# Varying a minibinder against a tail protein

The target is a tail protein, or possibly one domain of it. Its binding site combines strands, neighboring loops and a helical patch, offering aromatic, aliphatic and charged side chains to a 69-residue helical minibinder.

Target sequence: MNYKAPFYAVNLSLYKALSGKKDMEWFDASVPIFEIEDYFKHQAEFDYGIIGAAKADCRPNDDVVLWAVSTDMEVYSNYRGRKCIAERLESLLNFLSSQEGWDTLQNVLHANGFHLWRVTVNNMRVNLPLYSEKGTWQSGAASVVLEISQLEK

Starting binder: SNFNPNIFMENIKELRKILYKLAKKRGASDEAVEEFLKVMAEYLAERRIEGDRDVYEETLRLFREYLAQ

Co-folded model of the target and the binder:
């Protein structure tokens, strides 16, 4: 049994699914904050998401390799109040629970050698505001767990 | 939890492929796969069990036992 690390496929599937969603911009965690700030330089108030850190475990056996991959999904906003963060987390949950979210994730995963069995959104949270000289920032996060199997060729 | 019949059927299709590969590896018949899968799929659907990694690992374990009879 050859093991295939799931991180690229999972990251790509989330990025493609969320980019197609069109209600908020999502960036990979590798994108520096100054590029995100430049992207929004003509907007006083904006929000965005980060596809963050991932961790995986694997249950190998003779017949199929089963992975569970948890990805931290973060949302940030400088809109006033907590409503924006709550709505963005709600939107993320509803999309990933939808047939459209599932189909988009599965299409990318299939193209990259995995089959999606289940999507779970865990540990949703709204953080306390961050106050700074640059304004007040709201944030929240959730853990998105993809349970996937490795496809054989 | 919410039972999605489209996702359920998609997962049953993939499970069927895995069971056929396992059956071929062990010299078992296509009929053994279809008999087992029918019973298992009916059980999961009747109970509205939302699949996860634990459910599918247990299903594979039960199939290995079924073939060993």

Every structure and binding outcome here comes from computation, not experiment. Each variant makes two replacements in the incumbent, the best binder so far, and is compared with it. Replacements carry forward only when a variant becomes the incumbent.

## 1. Ile7 to Ser, Lys21 to Arg

Problem: Ile7 rests on target Trp102, and Lys21 forms a salt bridge with target Glu152. What do serine and arginine do?

Solution: Predicted binding is weaker. No reliable pose emerges, so lost hydrophobic packing is only a possible explanation.

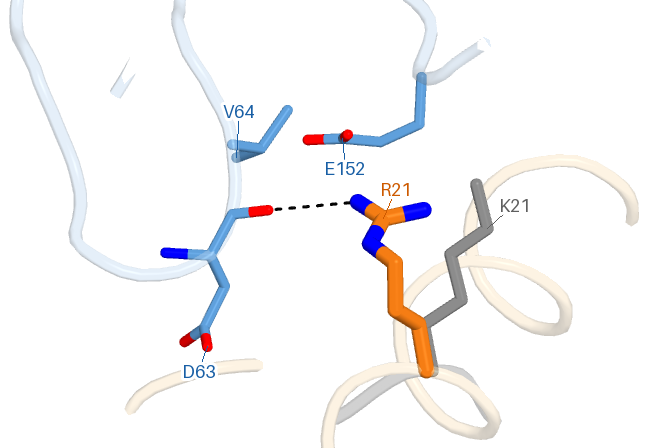
Lys21 to Arg near target Asp63, Val64 and Glu152, with the old side chain gray, the new one orange and target residues blue. Only one of the repeated predictions is pictured each time, with dashes for its possible hydrogen bonds; the description keeps to bonds found in a majority of the models.

## 2. Asn6 to Ala, Tyr56 to Phe

Problem: Asn6 grazes target Gln99, while Tyr56 lies against target Trp117. Do their polar groups matter?

Solution: Predicted affinity barely moves. Phe56 adds target Val64 and Leu66 to its contacts, but losses elsewhere, including binder Arg53's bonds to target Asp57, may offset this.

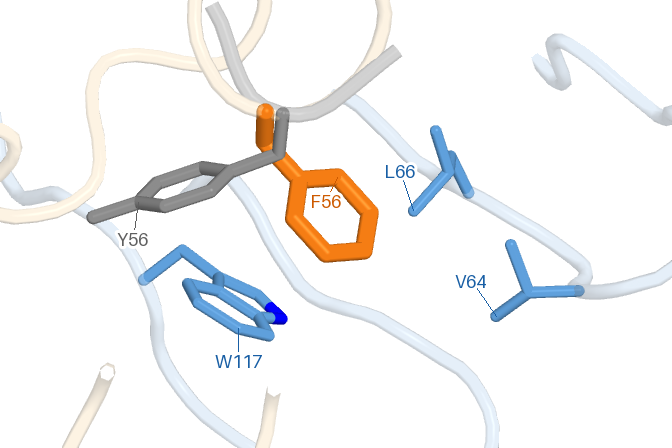
Tyr56 to Phe beside target Val64, Leu66 and Trp117.

## 3. Asp52 to Ser, Arg53 to Leu

Problem: Asp52 pairs with target Arg118. Arg53 pairs with target Asp57 and lies across target Arg59, Leu66, Trp67 and Ala68. What if both become neutral?

Solution: Predicted affinity rises sharply, making this the incumbent. Both salt bridges go, but Leu53 extends its packing to target Trp117 and Glu147, and binder Glu50 joins Ser52 against target Arg118. Leucine probably suits this largely hydrophobic patch and avoids repelling target Arg59, though neither replacement is tested alone.

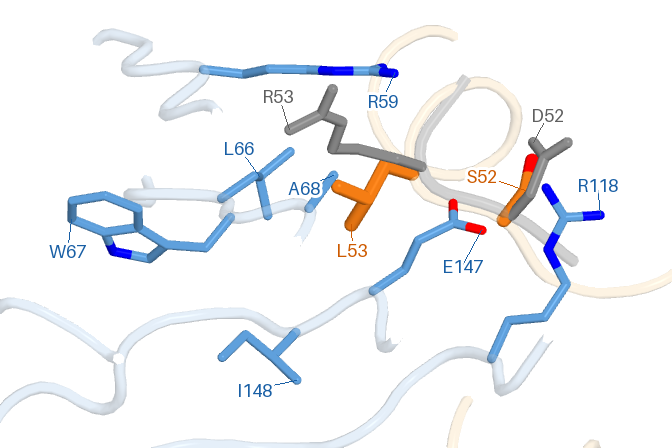
Arg53 to Leu and Asp52 to Ser among target Arg59, Leu66, Arg118 and Glu147.

## 4. Asn11 to Phe, Lys25 to Ala

Problem: Asn11 hydrogen-bonds to the target's His115 and Trp117 backbone; Lys25 engages the target's Asp62 backbone and Asp63. Can nonpolar residues substitute?

Solution: The pair is computed to be highly unfavorable. There is no trustworthy pose, but neither new side chain can form those bonds, a plausible cause.

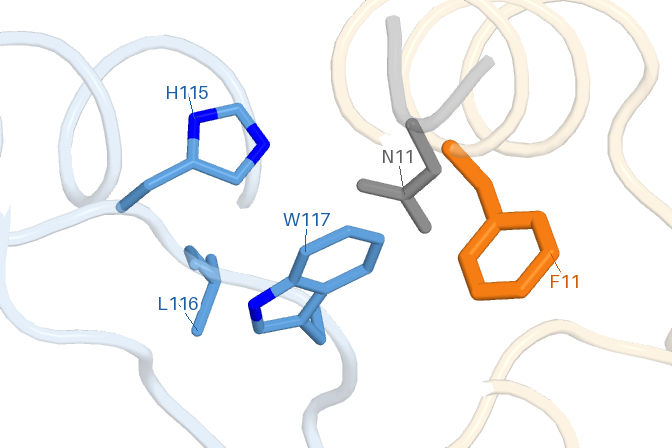
Asn11 to Phe near target His115, Leu116 and Trp117.

## 5. Leu15 to Val, Asp54 to Thr

Problem: Leu15 brushes target Trp117, and Asp54 makes a salt bridge with target Arg59. How do two beta-branched residues fare?

Solution: Predicted binding is much weaker. Val15 meets target Trp117, but Thr54 hardly reaches target Arg59, which also loses contact with binder Leu53. The missing charge pair may contribute, as may branching that helices tolerate poorly.

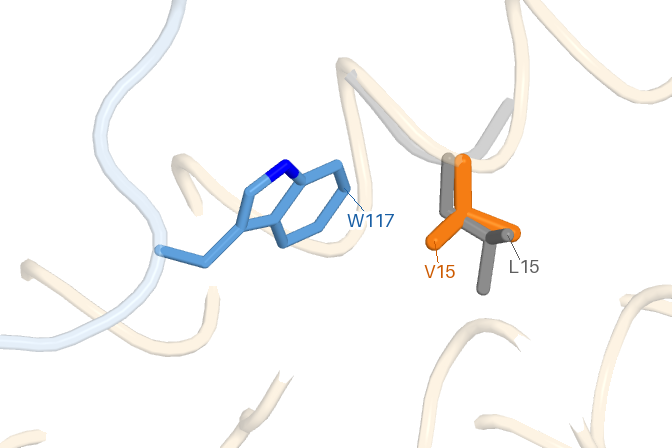
Leu15 to Val beside target Trp117.

## 6. Glu10 to Asp, Glu57 to Leu

Problem: Glu10 hydrogen-bonds to target Trp102 and Gln106. Glu57 pairs with target Arg59 and touches target Leu66. Are these glutamates replaceable?

Solution: Predicted affinity falls. Asp10 keeps only the bond to Gln106, while Leu57 touches target Asn61 and Leu66 without a salt bridge. Shorter reach and lost charge could both matter.

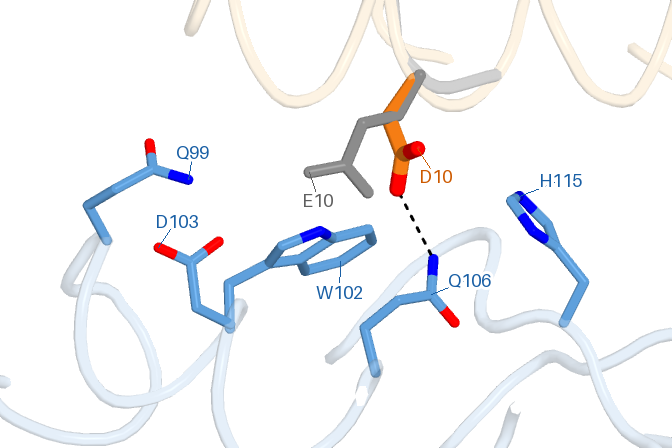
Glu10 to Asp near target Trp102, Asp103 and Gln106.

## 7. Leu22 to Tyr, Glu50 to Trp

Problem: Leu22 contacts target Asp63, and Glu50, in a binder loop, contacts target Arg118. What do aromatic rings change?

Solution: Predicted affinity falls steeply. Tyr22 keeps its partner, but Trp50 leaves Arg118 and only skims target Trp117, which loses binder Leu53's packing. The bulky indole may disturb the loop.

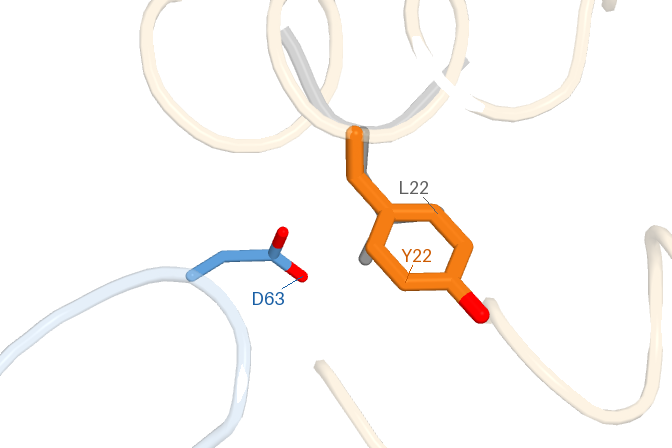
Leu22 to Tyr beside target Asp63.

## 8. Leu22 to Ile, Tyr56 to Val

Problem: Leu22 sits against target Asp63 and Tyr56 against target Trp117. What follows from reshaping one and shrinking the other?

Solution: Predicted binding is much stronger, and this variant becomes the incumbent. Ile22 retains its contact, Val56 meets target Leu66 and Trp117, and binder Lys21 gains a hydrogen bond to the target's Asp63 backbone. Removing the ring may let the helices settle better, although Ile22 could share the credit.

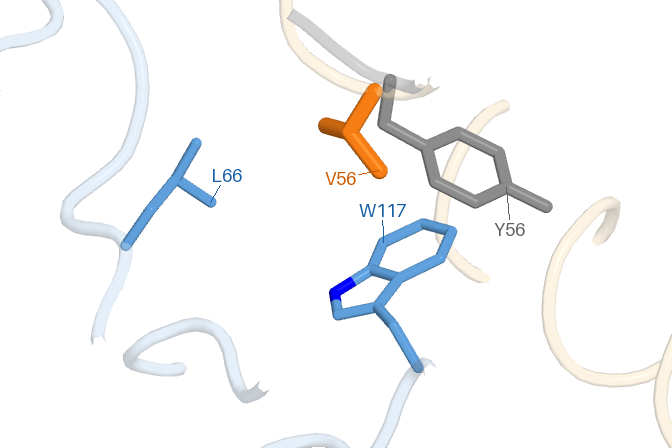
Tyr56 to Val beside target Leu66 and Trp117.

## 9. Ile7 to Trp, Lys21 to Tyr

Problem: Ile7 touches target Trp102, while Lys21 links the target's Asp63 backbone and Glu152. Do aromatics suit these spots?

Solution: Together they are computed to be very unfavorable. Trp7 still contacts Trp102, and Tyr21 lies against target Asp63 and Lys153. Losing lysine's hydrogen bond and salt bridge is a likely cost.

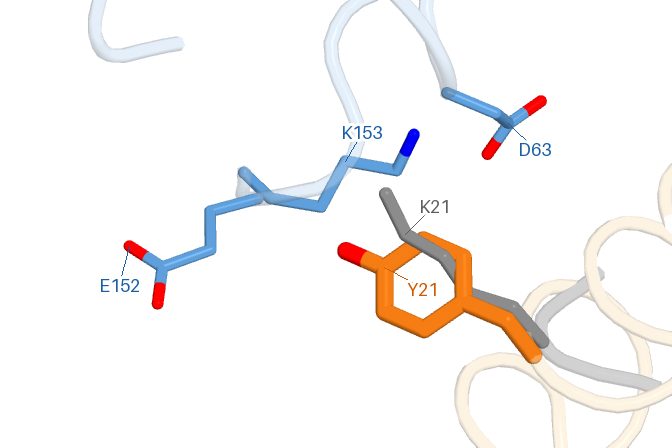
Lys21 to Tyr near target Asp63, Glu152 and Lys153.

## 10. Glu14 to Val, Leu53 to Val

Problem: Glu14 rests on target His115 and Trp117, and Leu53 covers the patch around target Leu66. How does valine do in both places?

Solution: Predicted binding is weaker. Val14 keeps both partners, but Val53 loses target Arg59, Trp67, Ala68 and Trp117, suggesting it is too short.

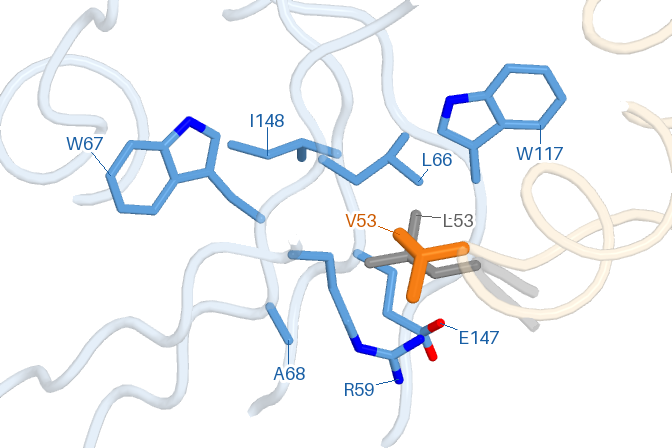
Leu53 to Val among target Arg59, Leu66, Trp117 and Glu147.

## 11. Asn4 to His, Leu15 to Ile

Problem: Loop residue Asn4 hydrogen-bonds to target Gln99, and Leu15 just reaches target Trp117. What do histidine and isoleucine bring?

Solution: Predicted affinity falls a long way. His4 bonds to the target's Ser97 backbone instead, Ile15 meets Trp117, and binder Leu53 loses target Trp67. These modest shifts do not readily explain so large a drop.

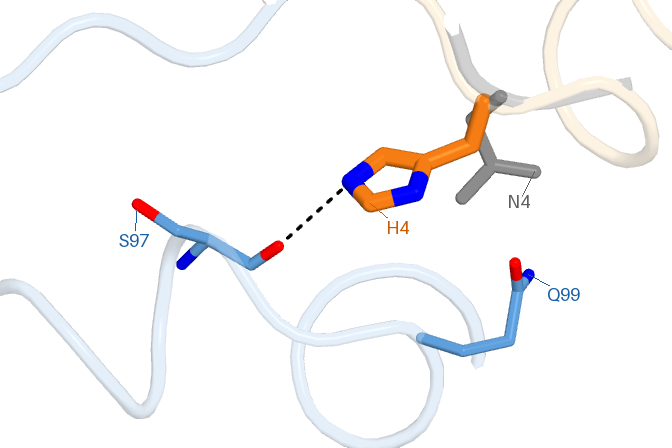
Asn4 to His near target Ser97 and Gln99.

## 12. Glu14 to Asp, Ile22 to Arg

Problem: Glu14 lies over target His115 and Trp117, and Ile22 borders target Asp63. What about a shorter acid and a new positive charge?

Solution: Predicted binding is far weaker, even though Asp14 keeps both partners and Arg22 gains a salt bridge to Asp63. The contacts leave this unexplained; aspartate's poor helix propensity is one possibility.

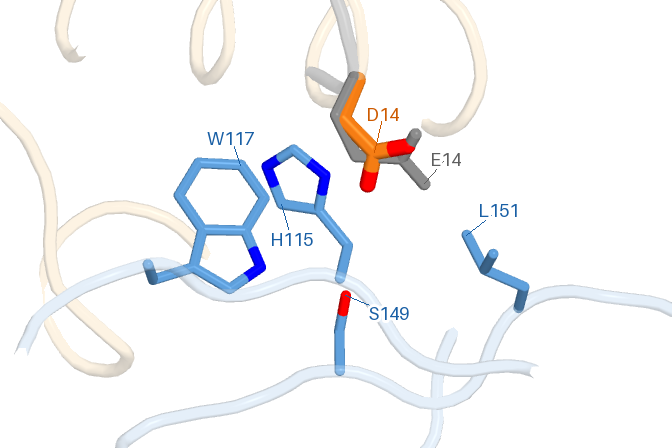
Glu14 to Asp near target His115, Trp117 and Leu151.

## 13. Asn11 to Ala, Leu53 to Tyr

Problem: Asn11 bonds to the target's His115 and Trp117 backbone, while Leu53 spans the patch between target Arg59 and Trp117. Can one shrink as the other grows?

Solution: This variant is computed to be strongly unfavorable. Ala11 touches Trp117 but loses its hydrogen bonds, and Tyr53 keeps every partner except Trp117. Either loss could be responsible.

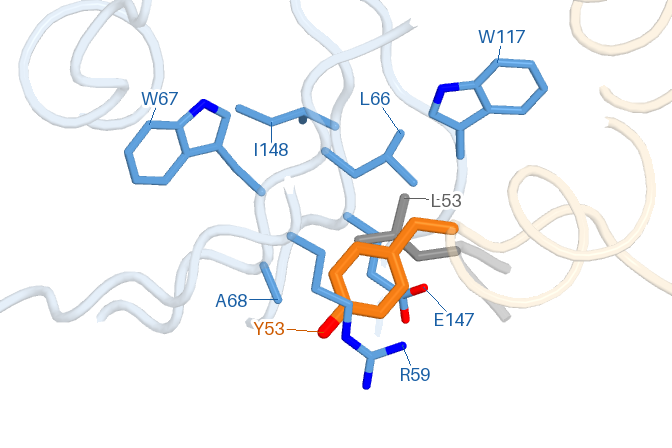
Leu53 to Tyr among target Arg59, Leu66, Trp117 and Glu147.

## 14. Ile22 to Tyr, Gly51 to Gln

Problem: Ile22 contacts target Asp63, and loop residue Gly51 grazes target Trp117 and Arg118. Does added bulk matter?

Solution: Predicted affinity holds roughly steady. Tyr22 keeps its contact, and Gln51 and binder Ile18 reach Trp117, perhaps balancing the lost salt bridge between binder Arg64 and target Asp63.

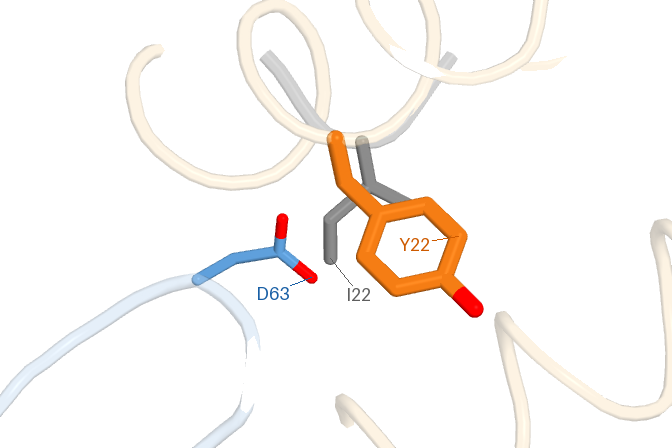
Ile22 to Tyr beside target Asp63.

## 15. Lys21 to Arg, Gly51 to Ile

Problem: Lys21 engages the target's Asp63 backbone and Glu152, while Gly51 scarcely reaches target Trp117 and Arg118. How do arginine and isoleucine compare?

Solution: Predicted binding is stronger, giving a new incumbent. Arg21 keeps both partners, though not the salt bridge. Ile51 now presses against Trp117, as do binder Leu15 and Ile18, so fuller hydrophobic cover of that ring is a plausible reason, with arginine's share unknown.

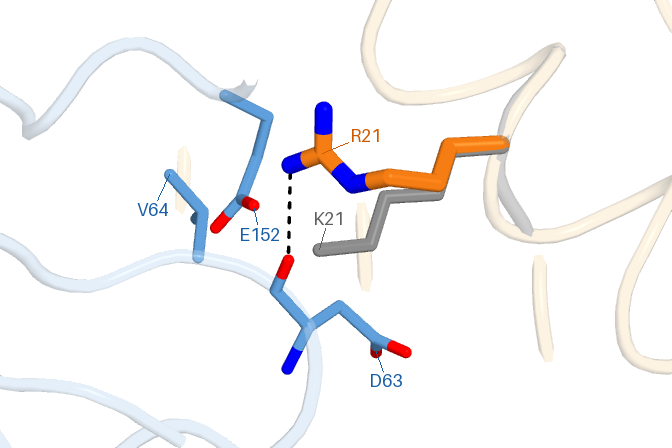
Lys21 to Arg near target Asp63, Val64 and Glu152.

## 16. Ile7 to Tyr, Arg21 to Lys

Problem: Ile7 meets target Trp102, and Arg21 contacts target Asp63 and Glu152. What happens with tyrosine and a return to lysine?

Solution: Predicted binding is about the same. Tyr7 adds backbone hydrogen bonds to target Ser97, Ser98 and Gln99, while Lys21 trades the Asp63 bond for a Glu152 salt bridge. Gains and losses may cancel.

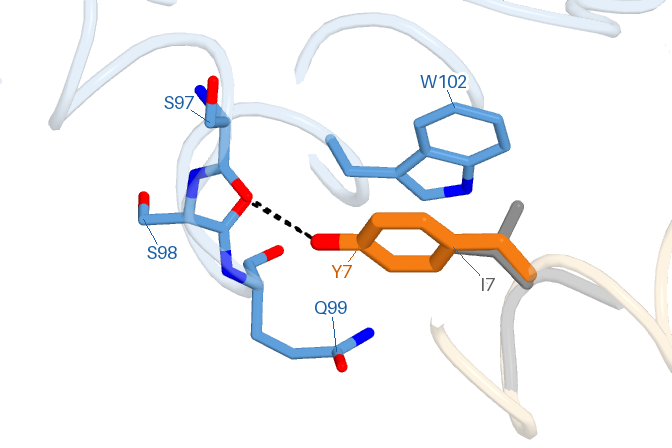
Ile7 to Tyr near target Ser97, Ser98, Gln99 and Trp102.

## 17. Asn6 to Gly, Met40 to Ile

Problem: Asn6 brushes target Gln99, and Met40, in the binder's second helix, has no lasting target contact. Does replacing them register?

Solution: Predicted affinity is essentially unchanged, probably because neither new residue consistently touches the target.

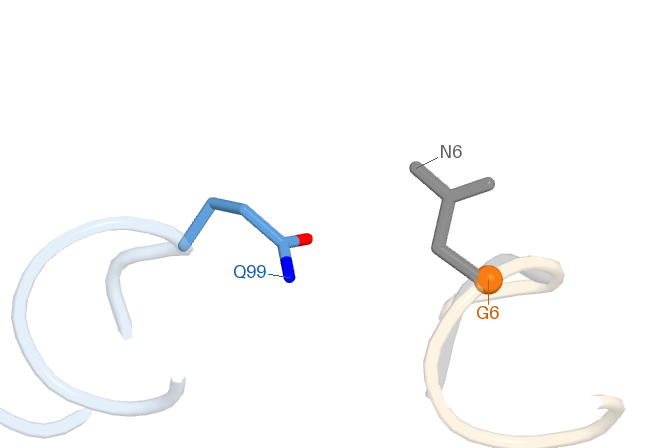
Asn6 to Gly near target Gln99.

## 18. Ile51 to Phe, Val56 to Leu

Problem: Both residues touch target Trp117, and Val56 also meets target Leu66. How do larger hydrophobic side chains fare?

Solution: The pair is computed to be about neutral. Both keep their partners, and any benefit may be offset by packing lost at binder Leu15, Ile18 and Glu50.

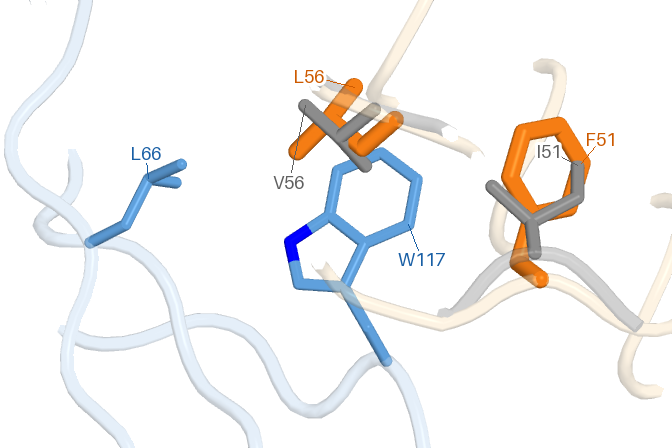
Val56 to Leu and Ile51 to Phe beside target Leu66 and Trp117.

## What the target wants

Variant 15 is the best overall, with far stronger predicted binding than the start. It carries Lys21 to Arg, Leu22 to Ile, Gly51 to Ile, Asp52 to Ser, Arg53 to Leu and Tyr56 to Val.

Final binder: SNFNPNIFMENIKELRKILYRIAKKRGASDEAVEEFLKVMAEYLAERRIEISLDVVEETLRLFREYLAQ

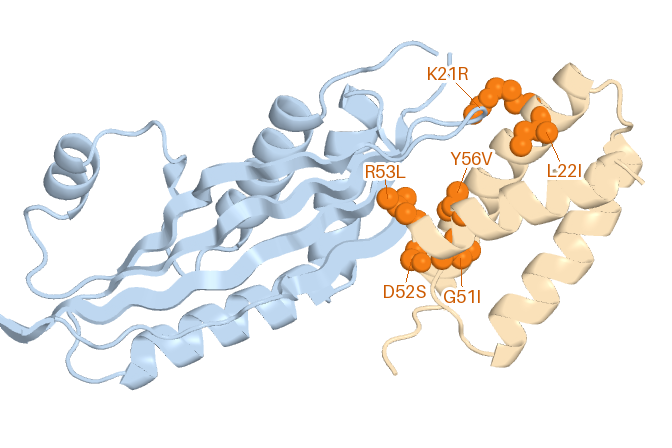
The final complex, with the target pale blue, the binder pale orange and side chains that differ from the start as orange spheres.

Because replacements come in pairs, individual preferences are inferences. The predictions favor hydrophobic cover over target Trp117 and Leu66: leucine at binder position 53, valine or leucine at 56, and isoleucine or phenylalanine at 51.

Around that core, they favor keeping the binder's polar links: Asn11 to the target's His115 and Trp117 backbone, Glu10 to target Trp102 and Gln106, Asp54 and Glu57 to target Arg59, and lysine or arginine at 21 near target Asp63 and Glu152. Binder Asn4, Glu14 and Glu50 also appear worth retaining.

In the binder, the predictions argue against arginine, valine or tyrosine at 53, nonpolar residues at 11, and beta-branched residues at 15.